A tryptophan, the only one in the target, sat amid the largely nonpolar, helical site that this 64-residue minibinder was modelled against. The target was an ArnR1-like winged helix-turn-helix domain-containing protein from Sulfolobaceae. Every structure here was predicted, and every verdict on binding was computed from those models rather than measured.

Target sequence: MKFSAVNELHVVWGIALLDKKVRVSLDKIIALLTALNDKGDLPLSESRKIVGDKTSHPVIIRVLERLKVIERYKKGKSHYIKLTELGKKVIAAYHELDKSIFE

Starting binder: MSVEEKMLEIAKKIVESKTKEEKEKYANEFIKLIKENKDELNPSATYIKNVRLLYIAIFRVRNQ

Most starting contacts came from binder helix 3, which lay against target H10, L26 and the stretch from L86 to I101. Each mutant was compared with the parent, the best binder up to that point.

In N50D/V51A, binder N50 had hydrogen-bonded to target Y94, and binder V51 had touched target L26. Predicted binding was about the same. The pose shifted, with A51 meeting the tryptophan, target W13. D50 kept the hydrogen bond but brought a negative charge near target D98.

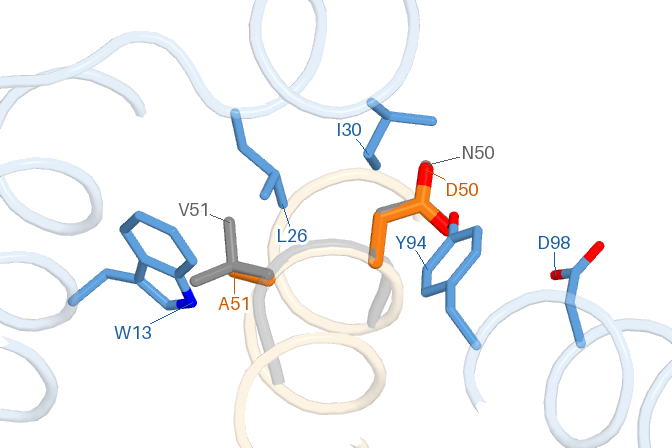
N50D/V51A near target W13, L26, Y94 and D98, with the old binder laid onto the new pose (old side chains gray, new ones orange, target residues blue). These views use one predicted model apiece and draw its polar contacts as dashes; only those that persist from model to model count as bonds in the text.

K38L replaced a loop lysine that grazed target I101, F102 and E103. Predicted binding was weaker, and no reliable pose emerged. Such light contacts did little to explain the loss.

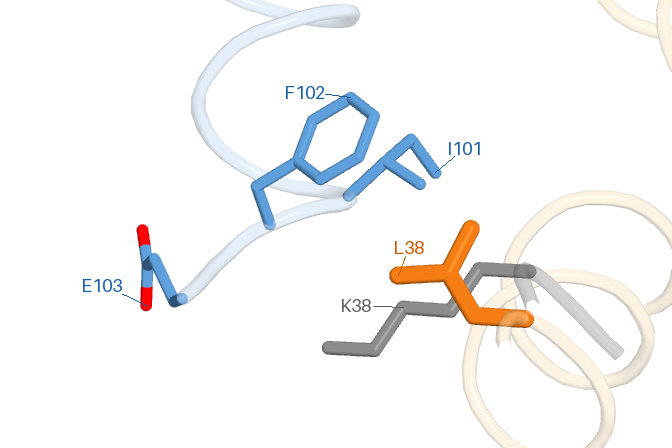
K38L beside target I101, F102 and E103.

R60N shortened a helix 3 arginine that only brushed target L97. The mutant had weaker predicted binding and could not be placed with confidence. Asparagine's poor fit to helices may have contributed.

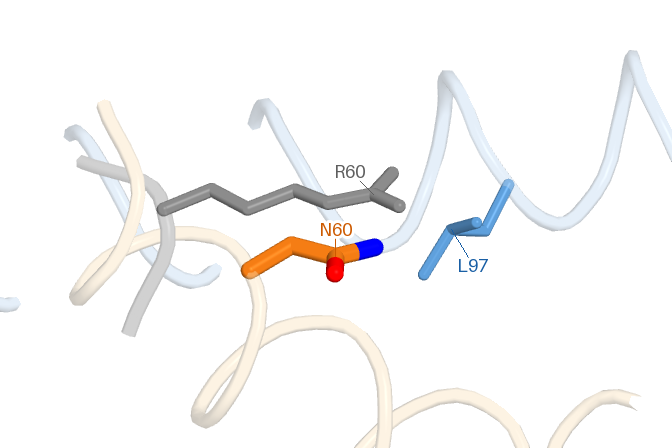
R60N beside target L97.

Y47L/Y55L exchanged two tyrosines. Binder Y47 had hydrogen-bonded to the backbone of target V22 and rested on R23 and L26, while binder Y55 lay against target H10. Predicted binding weakened, leaving the pose uncertain. Leucine offers neither ring nor hydroxyl, but either site could have been responsible.

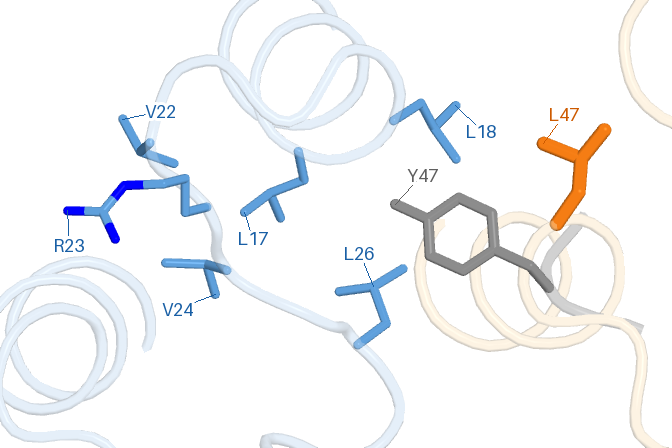
Y47L near target V22, R23 and L26.

K38S/V61L changed the loop lysine near target I101 along with a valine that sat on target L86, K89 and V90. The result was weaker predicted binding, with no dependable pose. Losing the lysine may have been enough, as it had been in K38L.

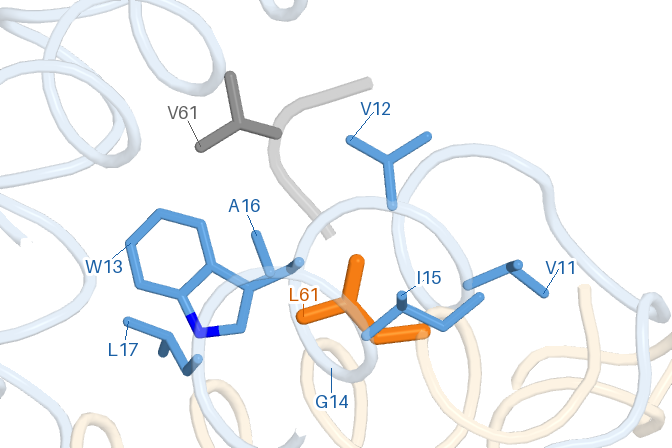
V61L with target residues V11 to L17, the mutant laid onto the parent's pose.

E29Q/N50D altered a helix 2 glutamate with no lasting target contact and the asparagine bonded to target Y94. Predicted binding hardly changed. Q29 stayed off the interface, and in a shifted pose D50 again held Y94 while lying close to the like charge of target D98.

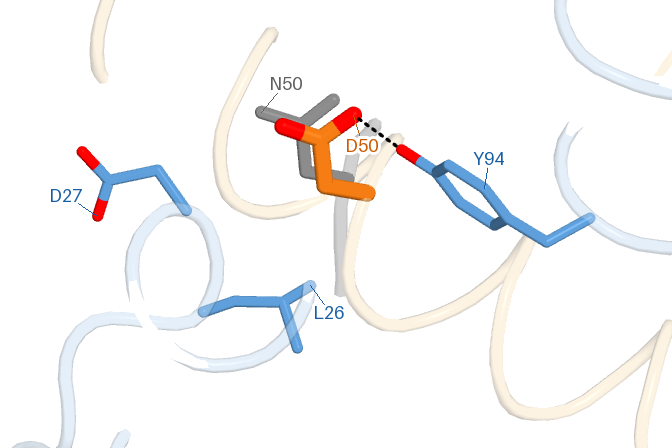
N50D near target L26, D27 and Y94.

In V15I/V61T, the helix 1 valine had touched target V6 and H10, and the helix 3 valine had touched target L86, K89 and V90. Predicted binding came out weaker, without a trustworthy pose. Threonine's hydroxyl may have been ill suited to the greasy patch around V90.

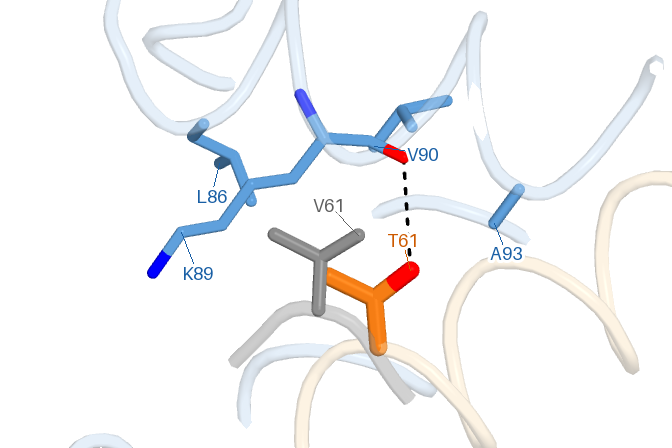
V61T near target L86, K89, V90 and A93.

V15I alone enlarged the valine next to target V6 and H10. It left predicted binding essentially unchanged, although I15 made no consistent target contact. This pointed to V61T as the likelier liability in the preceding pair.

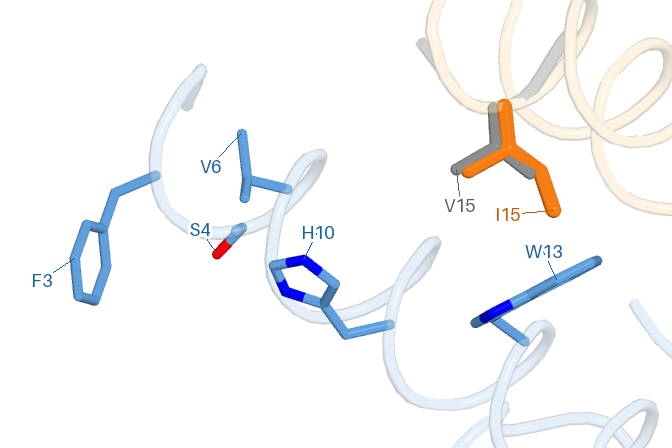
V15I near target V6, H10 and W13.

A57K put a long, charged side chain where alanine had nestled against target A93 and Y94. Predicted binding was weaker, and the model found no convincing pose. The helices probably approached too closely there to admit lysine.

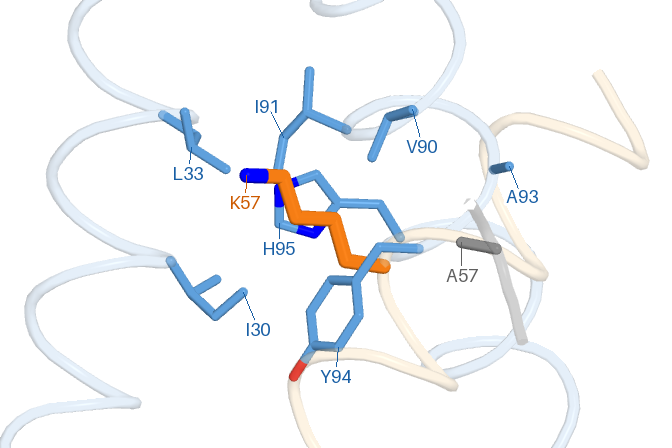
A57K near target V90, A93 and Y94, the mutant laid onto the parent's pose.

R52I/I58F replaced an arginine that skimmed target H10 and an isoleucine that lay on target L9 and V90. Predicted binding was far stronger, and this mutant became the parent. In a shifted pose, F58 reached target L17, L67, V69 and V90, while I52 lightly met L9. Binder L8 gained contact with target A5 and L9, and binder K12 formed a salt bridge with target E8. The ring plausibly filled a hydrophobic pocket, though removing the arginine's charge may also have helped.

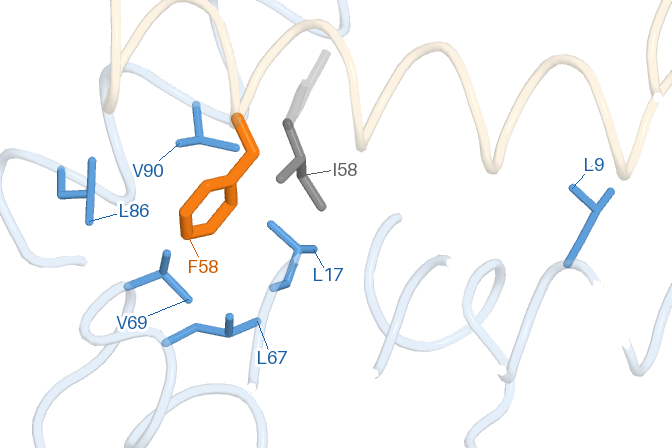
I58F among target L9, L17, L67, V69 and V90.

V51A trimmed a valine that now pressed on target W13 and L26. Predicted binding grew stronger, and the mutation was carried forward. A51 touched target L9 and L26, and binder Y47 regained a contact with L26 lost in the shift. The smaller residue may have let the helix settle closer, a benefit not seen alongside N50D in the earlier background.

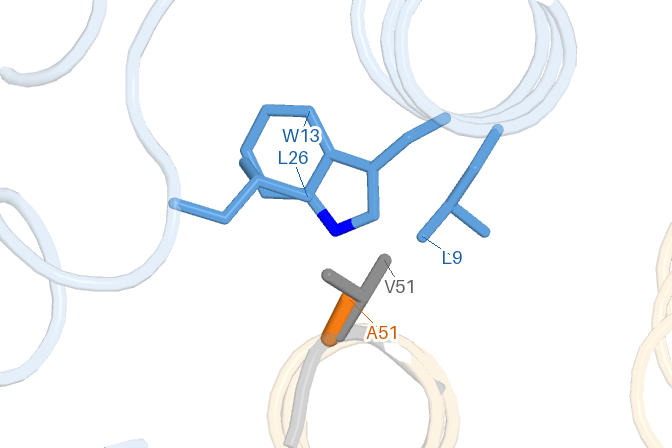
V51A near target L9, W13 and L26.

L53M/F58Y changed the leucine lying on target Y94, L97, D98 and I101 and the phenylalanine among target L17, L67, V69 and V90. Predicted binding was weaker. Both new residues kept the same neighbors, so contacts did not explain it. A hydroxyl in a nonpolar pocket or methionine's flexibility could have been the cost.

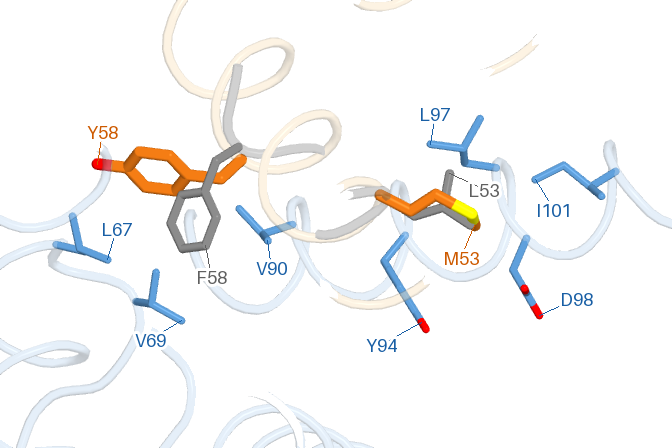
F58Y and L53M near target L67, V69, V90, Y94, L97 and I101.

F58M took away the ring that spanned target L17, L67, V69 and V90. Weaker predicted binding followed. M58 retained V69 and V90 but lost L17 and L67, suggesting that a slender chain filled the pocket less well. Added contacts from binder V61 and R62 did not compensate.

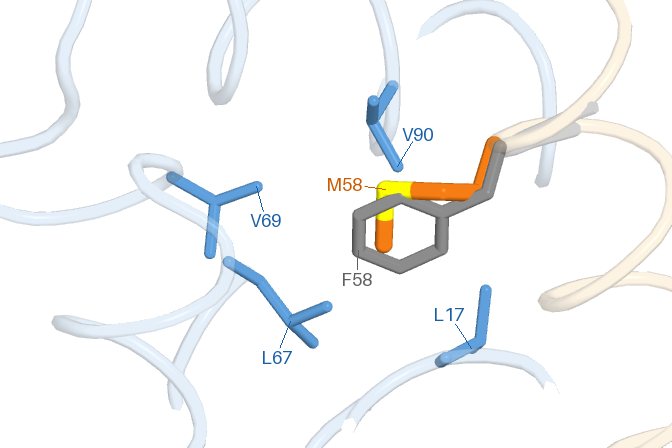
F58M among target L17, L67, V69 and V90.

S44E/I52M replaced a helix 3 serine that had no persistent target contact and the isoleucine on target L9. With stronger predicted binding, this became the new parent. E44 rested against target A5 and V6 and hydrogen-bonded to their backbone, while M52 stayed on L9. A carboxylate suits the free backbone NH groups at the start of a helix, a likely source of the gain, though neither mutation was tested alone.

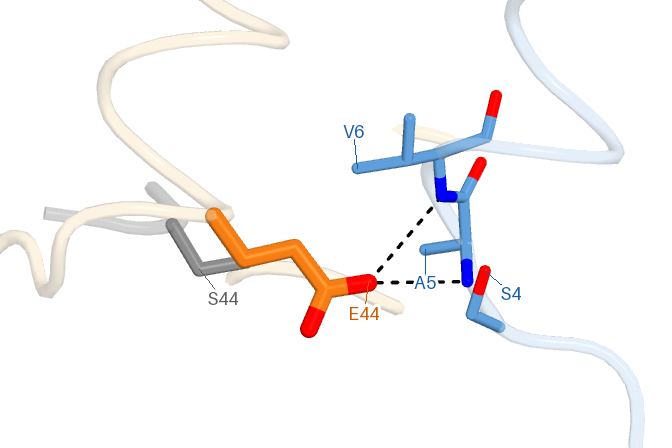
S44E beside target S4, A5 and V6.

V15R introduced a charge where valine now touched target V12 and A16. Predicted binding turned weaker. R15 kept only V12, and binder K12 lost its salt bridge to target E8. The bulky arginine probably disturbed how helix 1 sat on this nonpolar patch.

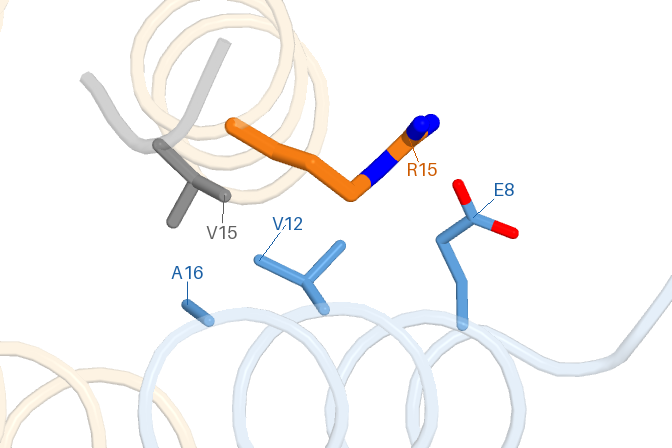
V15R near target E8, V12 and A16.

F58Y/V61L modified the pocket phenylalanine, in contact with target L17, L67, V69 and V90, and the valine on target K89 and V90. This pair gave weaker predicted binding. L61 kept the valine's partners, but Y58 lost L17, and binder E44 lost its hydrogen bond to target A5. Either enlargement might have nudged the helix out of place.

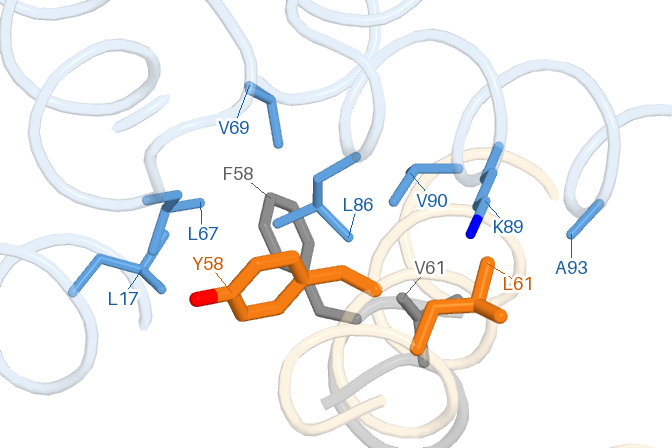
F58Y/V61L near target L17, L67, V69, K89 and V90.

I48V/F58Y shortened an isoleucine resting on target L9 and added a hydroxyl to the ring that reached target L17, L67, V69 and V90. Predicted binding was far weaker. V48 no longer held L9, Y58 lost L17, and binder L8 also came away from target L9. Packing apparently loosened at both sites, and the blame could not be divided.

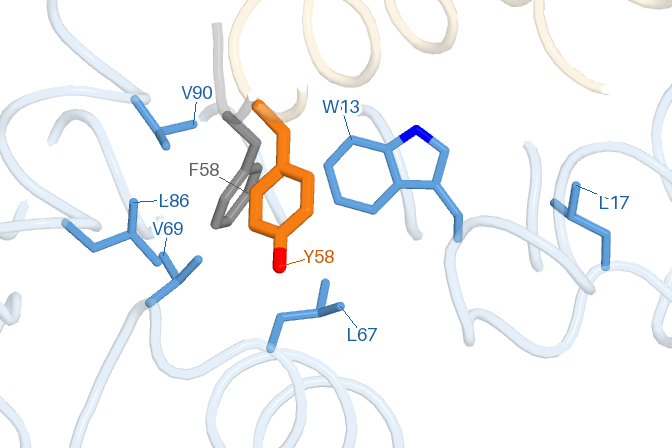
F58Y near target W13, L17, L67, V69 and V90.

M52W enlarged the methionine on target L9. Predicted binding stayed about level, so the parent was kept. W52 added contacts with target V12 and W13, but binder V15 lost target V12, binder Y55 lost target A16, and binder E44 lost its bond to target A5. The gains and losses seemed to cancel.

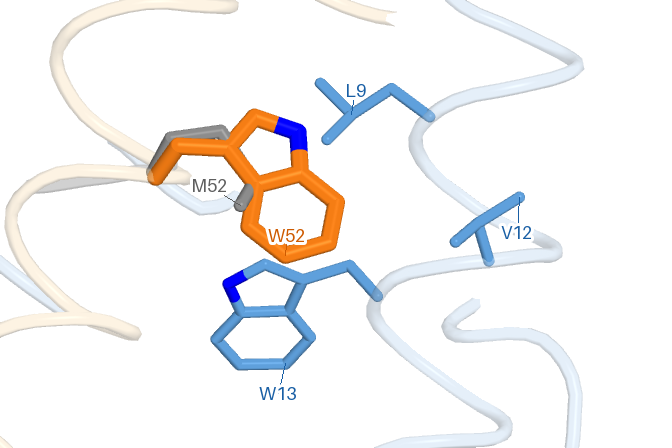
M52W near target L9, V12 and W13.

The best design overall carried S44E, V51A, R52M and I58F. Its modelled interface was confident, and its predicted binding was far stronger than that of the starting binder.

Final binder: MSVEEKMLEIAKKIVESKTKEEKEKYANEFIKLIKENKDELNPEATYIKNAMLLYIAFFRVRNQ

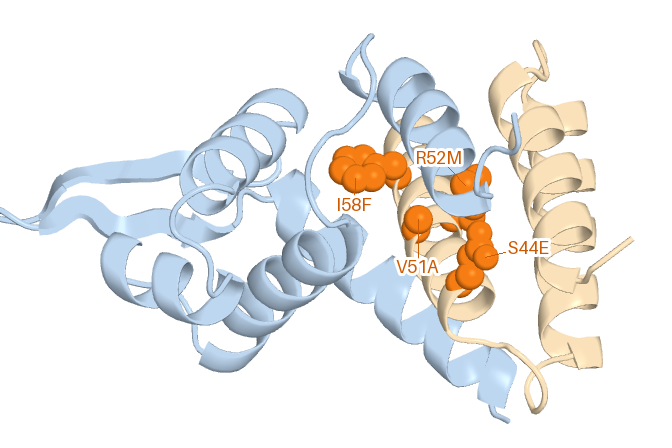
The final complex, with the target pale blue, the binder pale orange and side chains that differ from the start as orange spheres.

The predictions favored a mostly hydrophobic helix 3 fitted closely to the target. They preferred phenylalanine at binder position 58, among target L17, L67, V69 and V90, and alanine at 51 and 57, facing target L9/L26 and A93/Y94 respectively. Binder I48 and a nonpolar residue at 52 covered target L9, binder L53 lay on target L97 and I101, and binder L54 met target W13 and Y94. The favored design added polar anchors: binder E44 to the backbone of target A5 and V6, binder Y47 to target H10, binder N50 to target D27 and Y94, and salt bridges from binder K12 and K49 to target E8 and D98.

The predictions disfavored long positive side chains at binder positions 15 and 57, methionine at 58 and, on the starting design, K38L and R60N. Every mutant carrying F58Y or a change at V61 also had weaker predicted binding, as did those with I48V or Y47L/Y55L, though always with mutations in combination. Extra bulk at binder position 52 brought no predicted gain.